Scientist: This site on a bacterial monooxygenase mixes charged helical surfaces with hydrophobic side chains and stretches of strand. A binder has to cover the greasy parts while offering partners to the polar groups it takes out of water. We start from a nanobody, with each chain numbered sequentially rather than by an antibody scheme.

The target is: MSSHPAHLTVIARFKARPGKEAIVRRELTALVAPTRAEKGCLNYDLHVSTDDPAAFLFHENWESEADLERHLQSAHVQAWRERSCELLAEPGEITRWWQTG

The starting nanobody is: QWQLVESGGGLVQAGGSLRLSCTASGFTVSSYSMGWYRQTAGNEREWVAFITRSGETDYADSVKGRFTISRDNAKNTVYLQMNSLKPEDTAVYYCAARDWKRYYDPHWGQGTPVTVSS

Folding the sequences together gives this model.
Amino acid sequence: MSSHPAHLTVIARFKARPGKEAIVRRELTALVAPTRAEKGCLNYDLHVSTDDPAAFLFHENWESEADLERHLQSAHVQAWRERSCELLAEPGEITRWWQTG
Amino acid sequence: QWQLVESGGGLVQAGGSLRLSCTASGFTVSSYSMGWYRQTAGNEREWVAFITRSGETDYADSVKGRFTISRDNAKNTVYLQMNSLKPEDTAVYYCAARDWKRYYDPHWGQGTPVTVSS
């Protein structure tokens, strides 16, 4: 039986309000370096849609759910949380996945 | 409808202990990350502890070694055992449930006040 360390994959999608695209990109970019420095962060990669300049996506992998929860308590995530409701057209769409391949 | 009800707060002398309870309705506590936060007047809520779905726990540095979060699935209840209490632990304590549709803004209880006298 193989031992499988279950990396927790997170896909986070955000849609900027009209006119807020540059601000959202700046705020999300500011999360990248501090998040990549966190314990258990395996990657934290920001993307913009090829079709919609207001649509952004983080592809993330974490060693554990506890590491992800710790990330959510961080100062940089809290700062983004405080701003996001005025900048986003709707709440972020967050899905979690186990890596199996 | 999701509800979280905290209880067990009160007045206690420094060095004493309290056990806070958070009973959930509308969802199962073991299916979500659960946490405790606290708030003093004029300040933002401060994270205290979490317990993940798998049962992993962690604590804010200011309470580590003194506070323990636990979960009783049969009672659909999360606890915060607070030992060696200090006056700086005085706050309103809130239970929180992380609903992934509300990723950055968990569901909150109404709070239970704790006062630690010197």

Colleague: All the structures are computed, and every statement about binding rests on prediction rather than measurement. Each candidate is made from the best design so far, the baseline, and compared with it.

Scientist: What happens with F50→L, in the binder's CDR2?

Colleague: It is expected to hurt badly. F50 rests against the target's helical A66 and E69, and with leucine there is no reliable model of the complex. A smaller, branched side chain probably cannot cover that surface as a flat ring does.

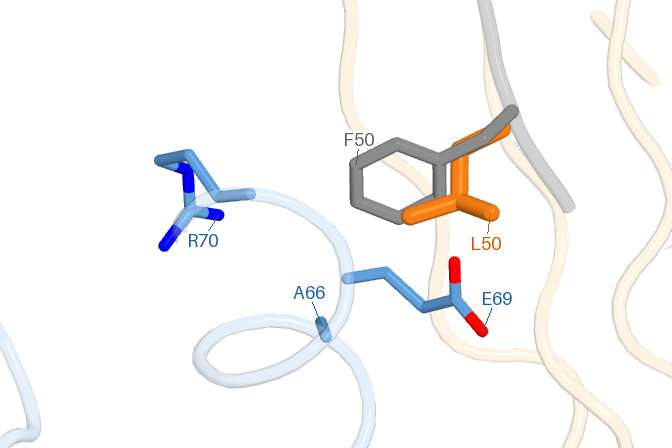
F50→L, with the old side chain in gray, the new one in orange, and target residues A66, E69 and R70 in blue. Each close-up shows one of several predicted models, with close polar atoms joined by dashes; the discussion ignores those that don't recur across predictions.

Scientist: And S33→G, in CDR1?

Colleague: That is expected to make little difference. Serine's hydrogen bond to target E69 disappears, glycine only grazes target E65, and binder R98 loses contact with target L72. The hydroxyl seems dispensable, but the baseline stays.

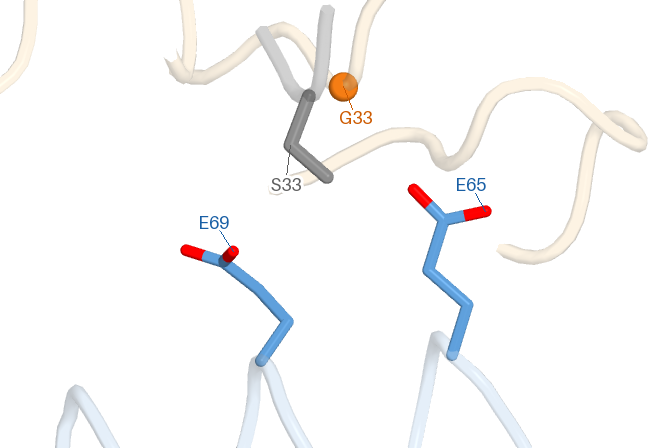
S33→G with target residues E65 and E69.

Scientist: How about E56→D/R98→Y, spanning CDR2 and CDR3?

Colleague: The pair is expected to hurt. Binder E56 lies against target A66, while R98 forms a salt bridge with target E69 and touches L72. The candidate cannot be placed with confidence. Tyrosine lacks the charge for that bridge, though shortening residue 56 could also matter.

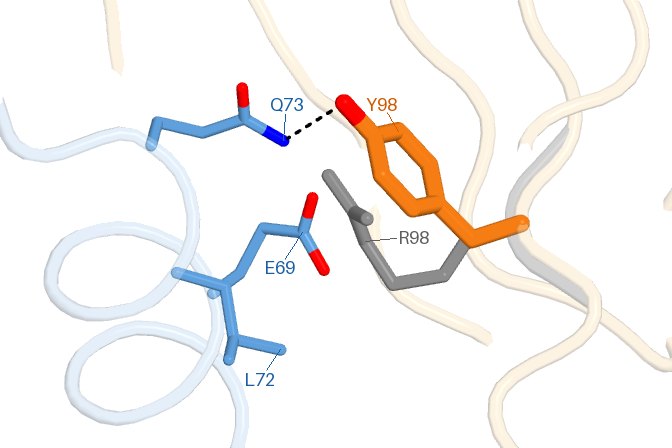
R98→Y with target residues E69, L72 and Q73.

Scientist: What does D58→W do in CDR2?

Colleague: We expect it to hurt a great deal. D58 pairs with the target's positive R70, and no dependable arrangement emerges with tryptophan. Lost charge, added bulk or both could be responsible.

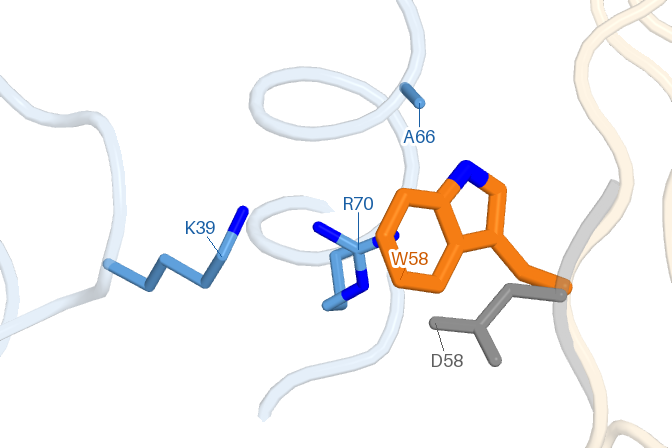
D58→W, laid onto the baseline's pose, with target residues K39, A66 and R70.

Scientist: And T52→S/R98→Y, in CDR2 and CDR3?

Colleague: Together they are expected to hurt severely. Binder T52 sits against target E65 and A66. Serine removes a methyl group there, while tyrosine removes the charge facing target E69. The new contacts are uncertain, and this candidate alone cannot divide the blame.

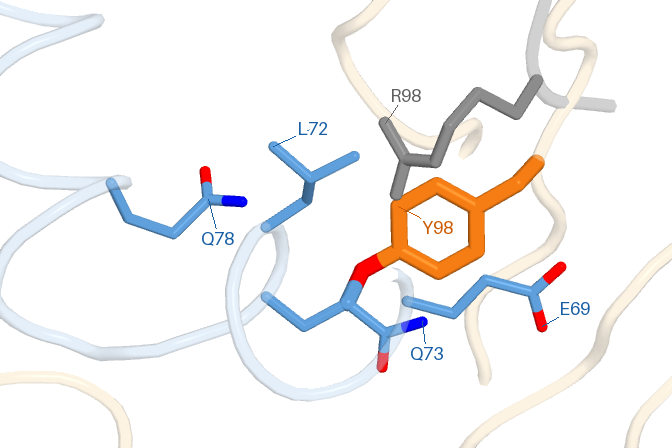
R98→Y with target residues E69, L72, Q73 and Q78.

Scientist: What about D58→I/D105→W, in the same two loops?

Colleague: This is also expected to hurt badly, and it yields no trustworthy complex. Two binder acids become hydrophobic: D58, which bridges to target R70, and D105, which only brushes target R81. Losing the bridge would fit the result for D58→W, but the second mutation may contribute.

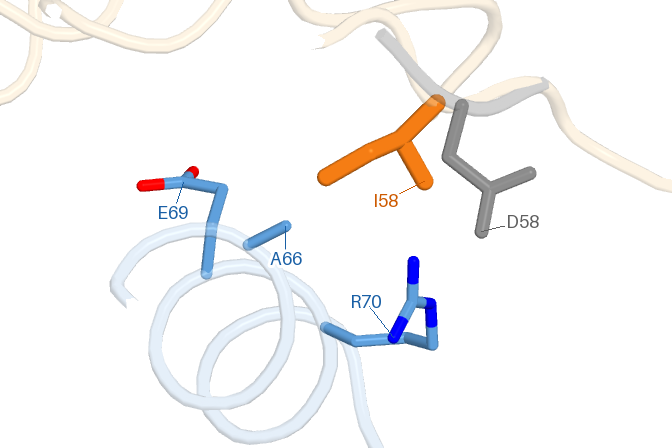
D58→I, laid onto the baseline's pose, with target residues A66, E69 and R70.

Scientist: What does T52→S do alone?

Colleague: It is expected to hurt, though less than when combined with R98→Y. Its placement is unresolved. Since serine keeps the hydroxyl, I infer that threonine's methyl group or branched shape matters against target E65 and A66.

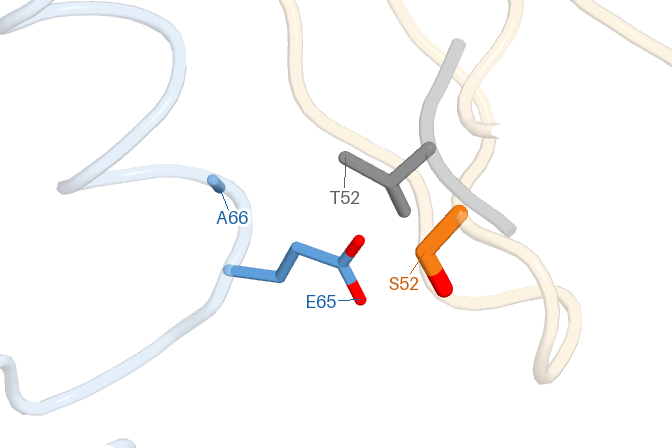
T52→S with target residues E65 and A66.

Scientist: And M34→V/T52→S, which brings in CDR1?

Colleague: That combination is expected to hurt greatly, again without a clear binding geometry. Binder M34 has no persistent target contact, so the contacts don't explain why this fares worse than serine alone. Methionine might support the loops from within the fold.

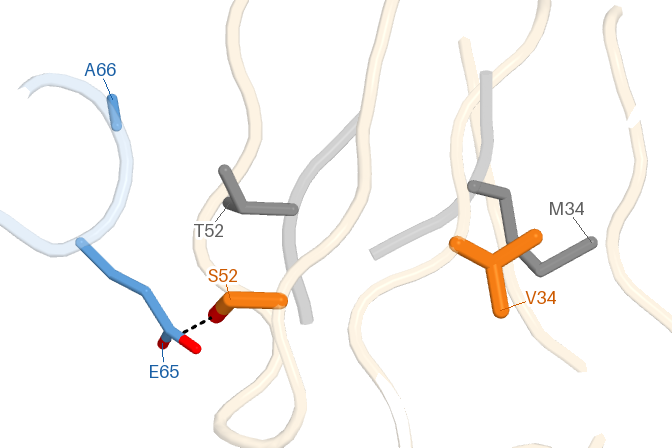
M34→V/T52→S with target residues E65 and A66.

Scientist: How does E56→R/Y103→I fare, in CDR2 and CDR3?

Colleague: It is expected to hurt. Binder residue 56 still meets target A66, and residue 103 still meets target L72 and I94. Those unchanged partners leave the loss unexplained, so either the charge reversal or the missing ring could matter.

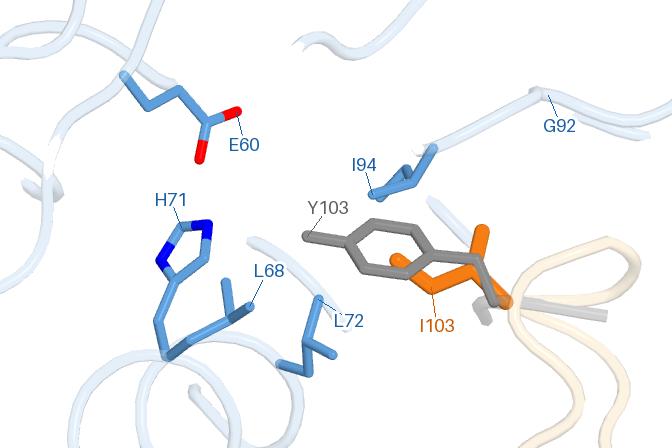
Y103→I with target residues E60, L68, H71, L72, G92 and I94.

Scientist: What about the CDR2 neighbours, R53→K/S54→G?

Colleague: No real change is expected. Binder R53 has a salt bridge to target E65 but sits near the target's positive R96. Lysine has neither interaction, making a backbone hydrogen bond with E65 instead. Residue 54 skims E65 either way, and binder Y103 gains contact with target E93. The gains and losses may cancel, and the starting design remains the baseline.

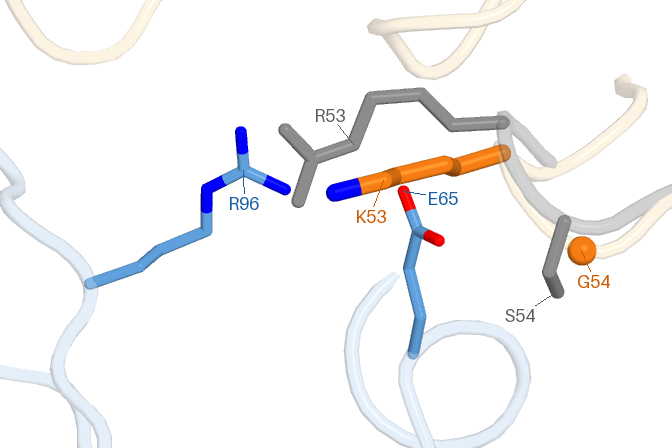
R53→K/S54→G with target residues E65 and R96.

Scientist: And W100→E/Y104→G, both in CDR3?

Colleague: This pair is expected to help, and it becomes the baseline. W100 hardly reaches target I94 and R96. Glutamate lies against both, with a salt bridge to R96 and a hydrogen bond between its backbone and that of I94. Binder R53 also settles against R96, and S54 gains hydrogen bonds to target E65.

There are losses too. Y104 contacts target F14, L72, V77, W80 and R81, whereas glycine merely grazes R81, and the binder's framework Y37 loses its bond to target Q73. Glycine may let the loop rearrange, but neither mutation can take the credit alone.

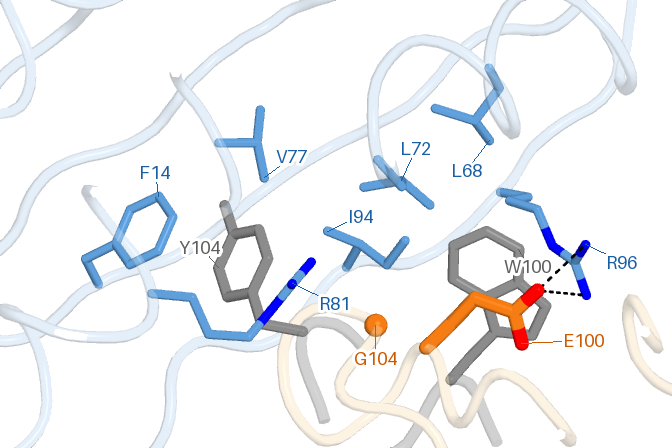
W100→E/Y104→G with target residues F14, L68, L72, V77, R81, I94 and R96.

Scientist: What comes of E100→R/K101→R, in the same loop?

Colleague: It is expected to help, so both arginines are carried forward. Residue 100 trades its salt bridge with target R96 for a backbone hydrogen bond. The backbone pairing with target I94 passes to R101, where lysine only brushes G92 and E93. Binder Y103 reaches target A12, and S33 replaces S54 in bonding to target E65.

Since opposite charges at position 100 both appear in improved candidates, the fit of the backbone along the target strand may matter more than charge.

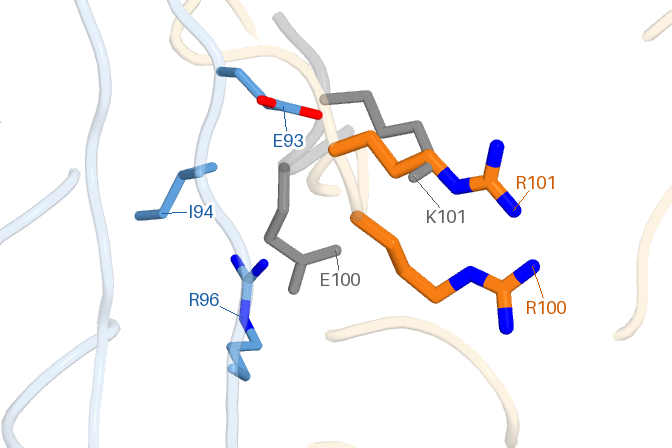
E100→R/K101→R with target residues E93, I94 and R96.

Scientist: And R98→Y/R101→S, also in CDR3?

Colleague: Those are expected to hurt substantially, leaving no convincing complex. In the baseline, R98 bridges to target E69 and leans on L72, while R101 bonds to the backbone of target I94. Serine could in principle keep a backbone bond, so I suspect the lost bridge, though the pair doesn't isolate it.

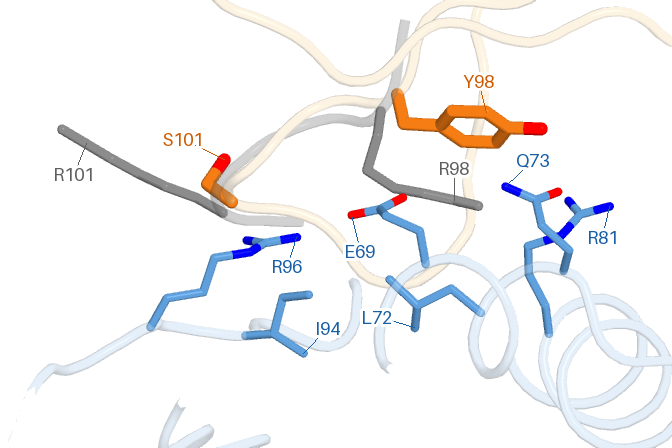
R98→Y/R101→S with target residues E69, L72, Q73, R81, I94 and R96.

Scientist: Further along CDR3, what about Y103→N/G104→A?

Colleague: We expect that to hurt badly. In this baseline, Y103 nestles among target A12, F14, L72, V77, W80 and I94, much of the patch that Y104 covers in the starting design, and its backbone bonds to that of target G92. G104 lightly touches target R81.

The candidate's geometry is uncertain. Asparagine is probably too small and polar for the patch, and alanine may restrict a turn that glycine allows.

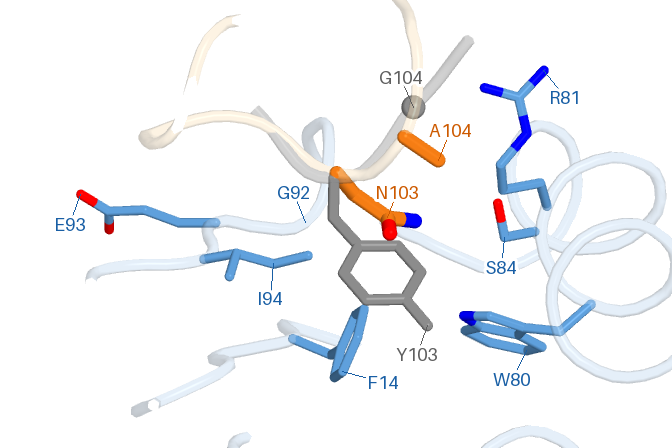
Y103→N/G104→A with target residues F14, W80, R81, S84, G92, E93 and I94.

Scientist: How about D58→Y/Y103→R, across CDR2 and CDR3?

Colleague: They are expected to hurt severely, and the binder finds no reliable position. Tyrosine removes the acid facing target R70, while arginine puts a charge where a ring meets the hydrophobic patch around target F14. Either could be costly.

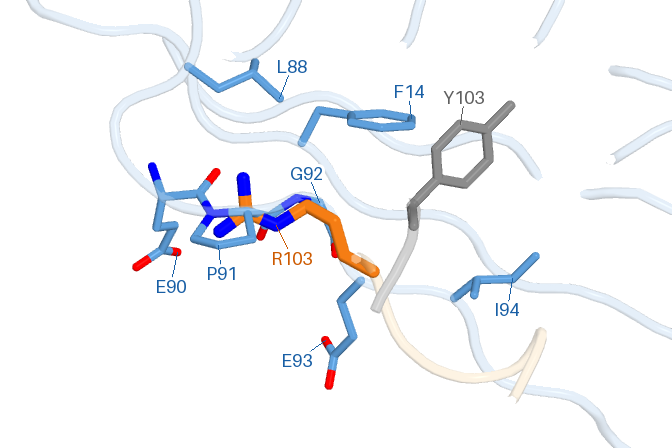
Y103→R, laid onto the baseline's pose, with target residues F14, L88, E90, P91, G92, E93 and I94.

Scientist: What does R98→F do in CDR3?

Colleague: This single mutation is expected to hurt greatly. The ring contacts target Q73 and R81 in place of arginine's partners, E69 and L72. Binder T52 leaves target E65 and A66, while binder S33, Y37 and F50 pick up target E69, Q78 and Q73, respectively. That suggests the R98 salt bridge helps hold the binder in register along the helix.

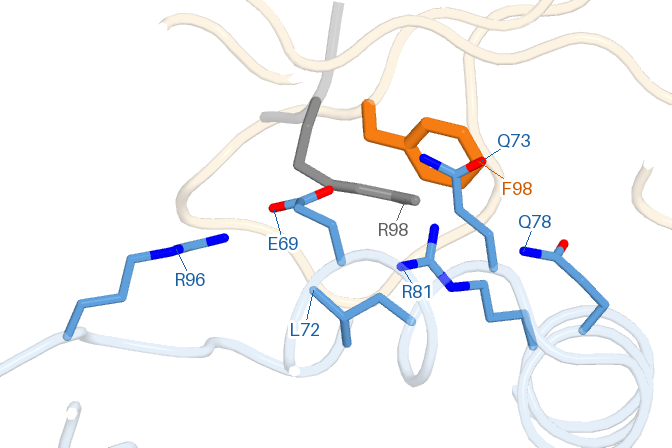
R98→F with target residues E69, L72, Q73, Q78, R81 and R96.

Scientist: And P106→I, toward the end of CDR3?

Colleague: It is expected to help a great deal, and it joins the baseline. Neither residue makes lasting contact with the target, so the effect appears indirect. Binder S54 and Y103 gain backbone hydrogen bonds with target E65 and R81, respectively, although S33 loses its bond to E65. Like charges also separate: binder E44 from target E82, and binder R98 from target R81. Removing proline's backbone constraint may let the loop settle better.

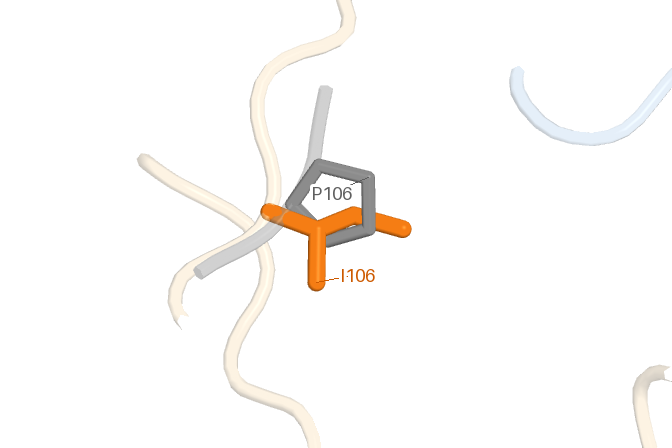
P106→I, with no target residue close enough to be drawn.

Scientist: Which design is best overall?

Colleague: The one carrying W100→R/K101→R/Y104→G/P106→I. It is predicted to bind far better than the start, with a confidently modelled interface.

Its sequence is: QWQLVESGGGLVQAGGSLRLSCTASGFTVSSYSMGWYRQTAGNEREWVAFITRSGETDYADSVKGRFTISRDNAKNTVYLQMNSLKPEDTAVYYCAARDRRRYGDIHWGQGTPVTVSS

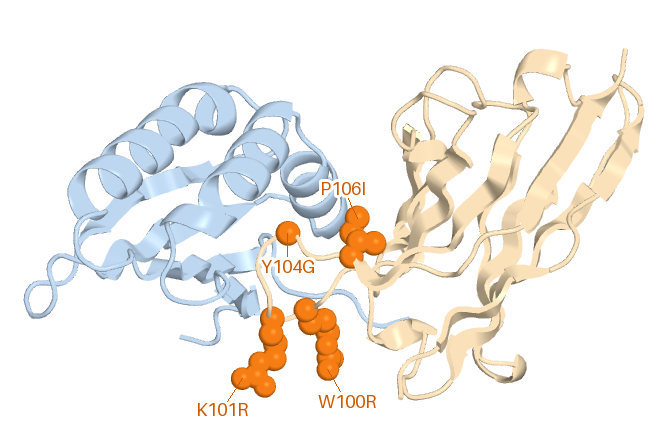
The final complex, with the target pale blue, the binder pale orange, and side chains that differ from the start as orange spheres.

Scientist: So what does this target want from a binder?

Colleague: Along the helix, the predictions favor complementary charges and close packing. Binder R98 pairs with target E69, and binder D58 with target R70. The binder's aromatic F50 and branched T52 cover the surface around target A66, while its framework Y37 and W47 meet target Q73.

In CDR3, they favor tyrosine at 103 for the hydrophobic patch around target F14, L72 and W80, with backbone bonds from binder 100, 101 and 103 to target R96, I94 and G92. The preferred loop has isoleucine rather than proline at 106. It also has glycine at 104 and an acid at 105 facing target R81, though their separate contributions are unknown.

Binder positions 33, 53 and 54 appear more tolerant. The predictions argue against aromatic or hydrophobic replacements for R98 and D58, and against trimming F50, T52 or probably M34. Giving up the ring at 103 also looks unfavorable, although that evidence comes only from paired mutations.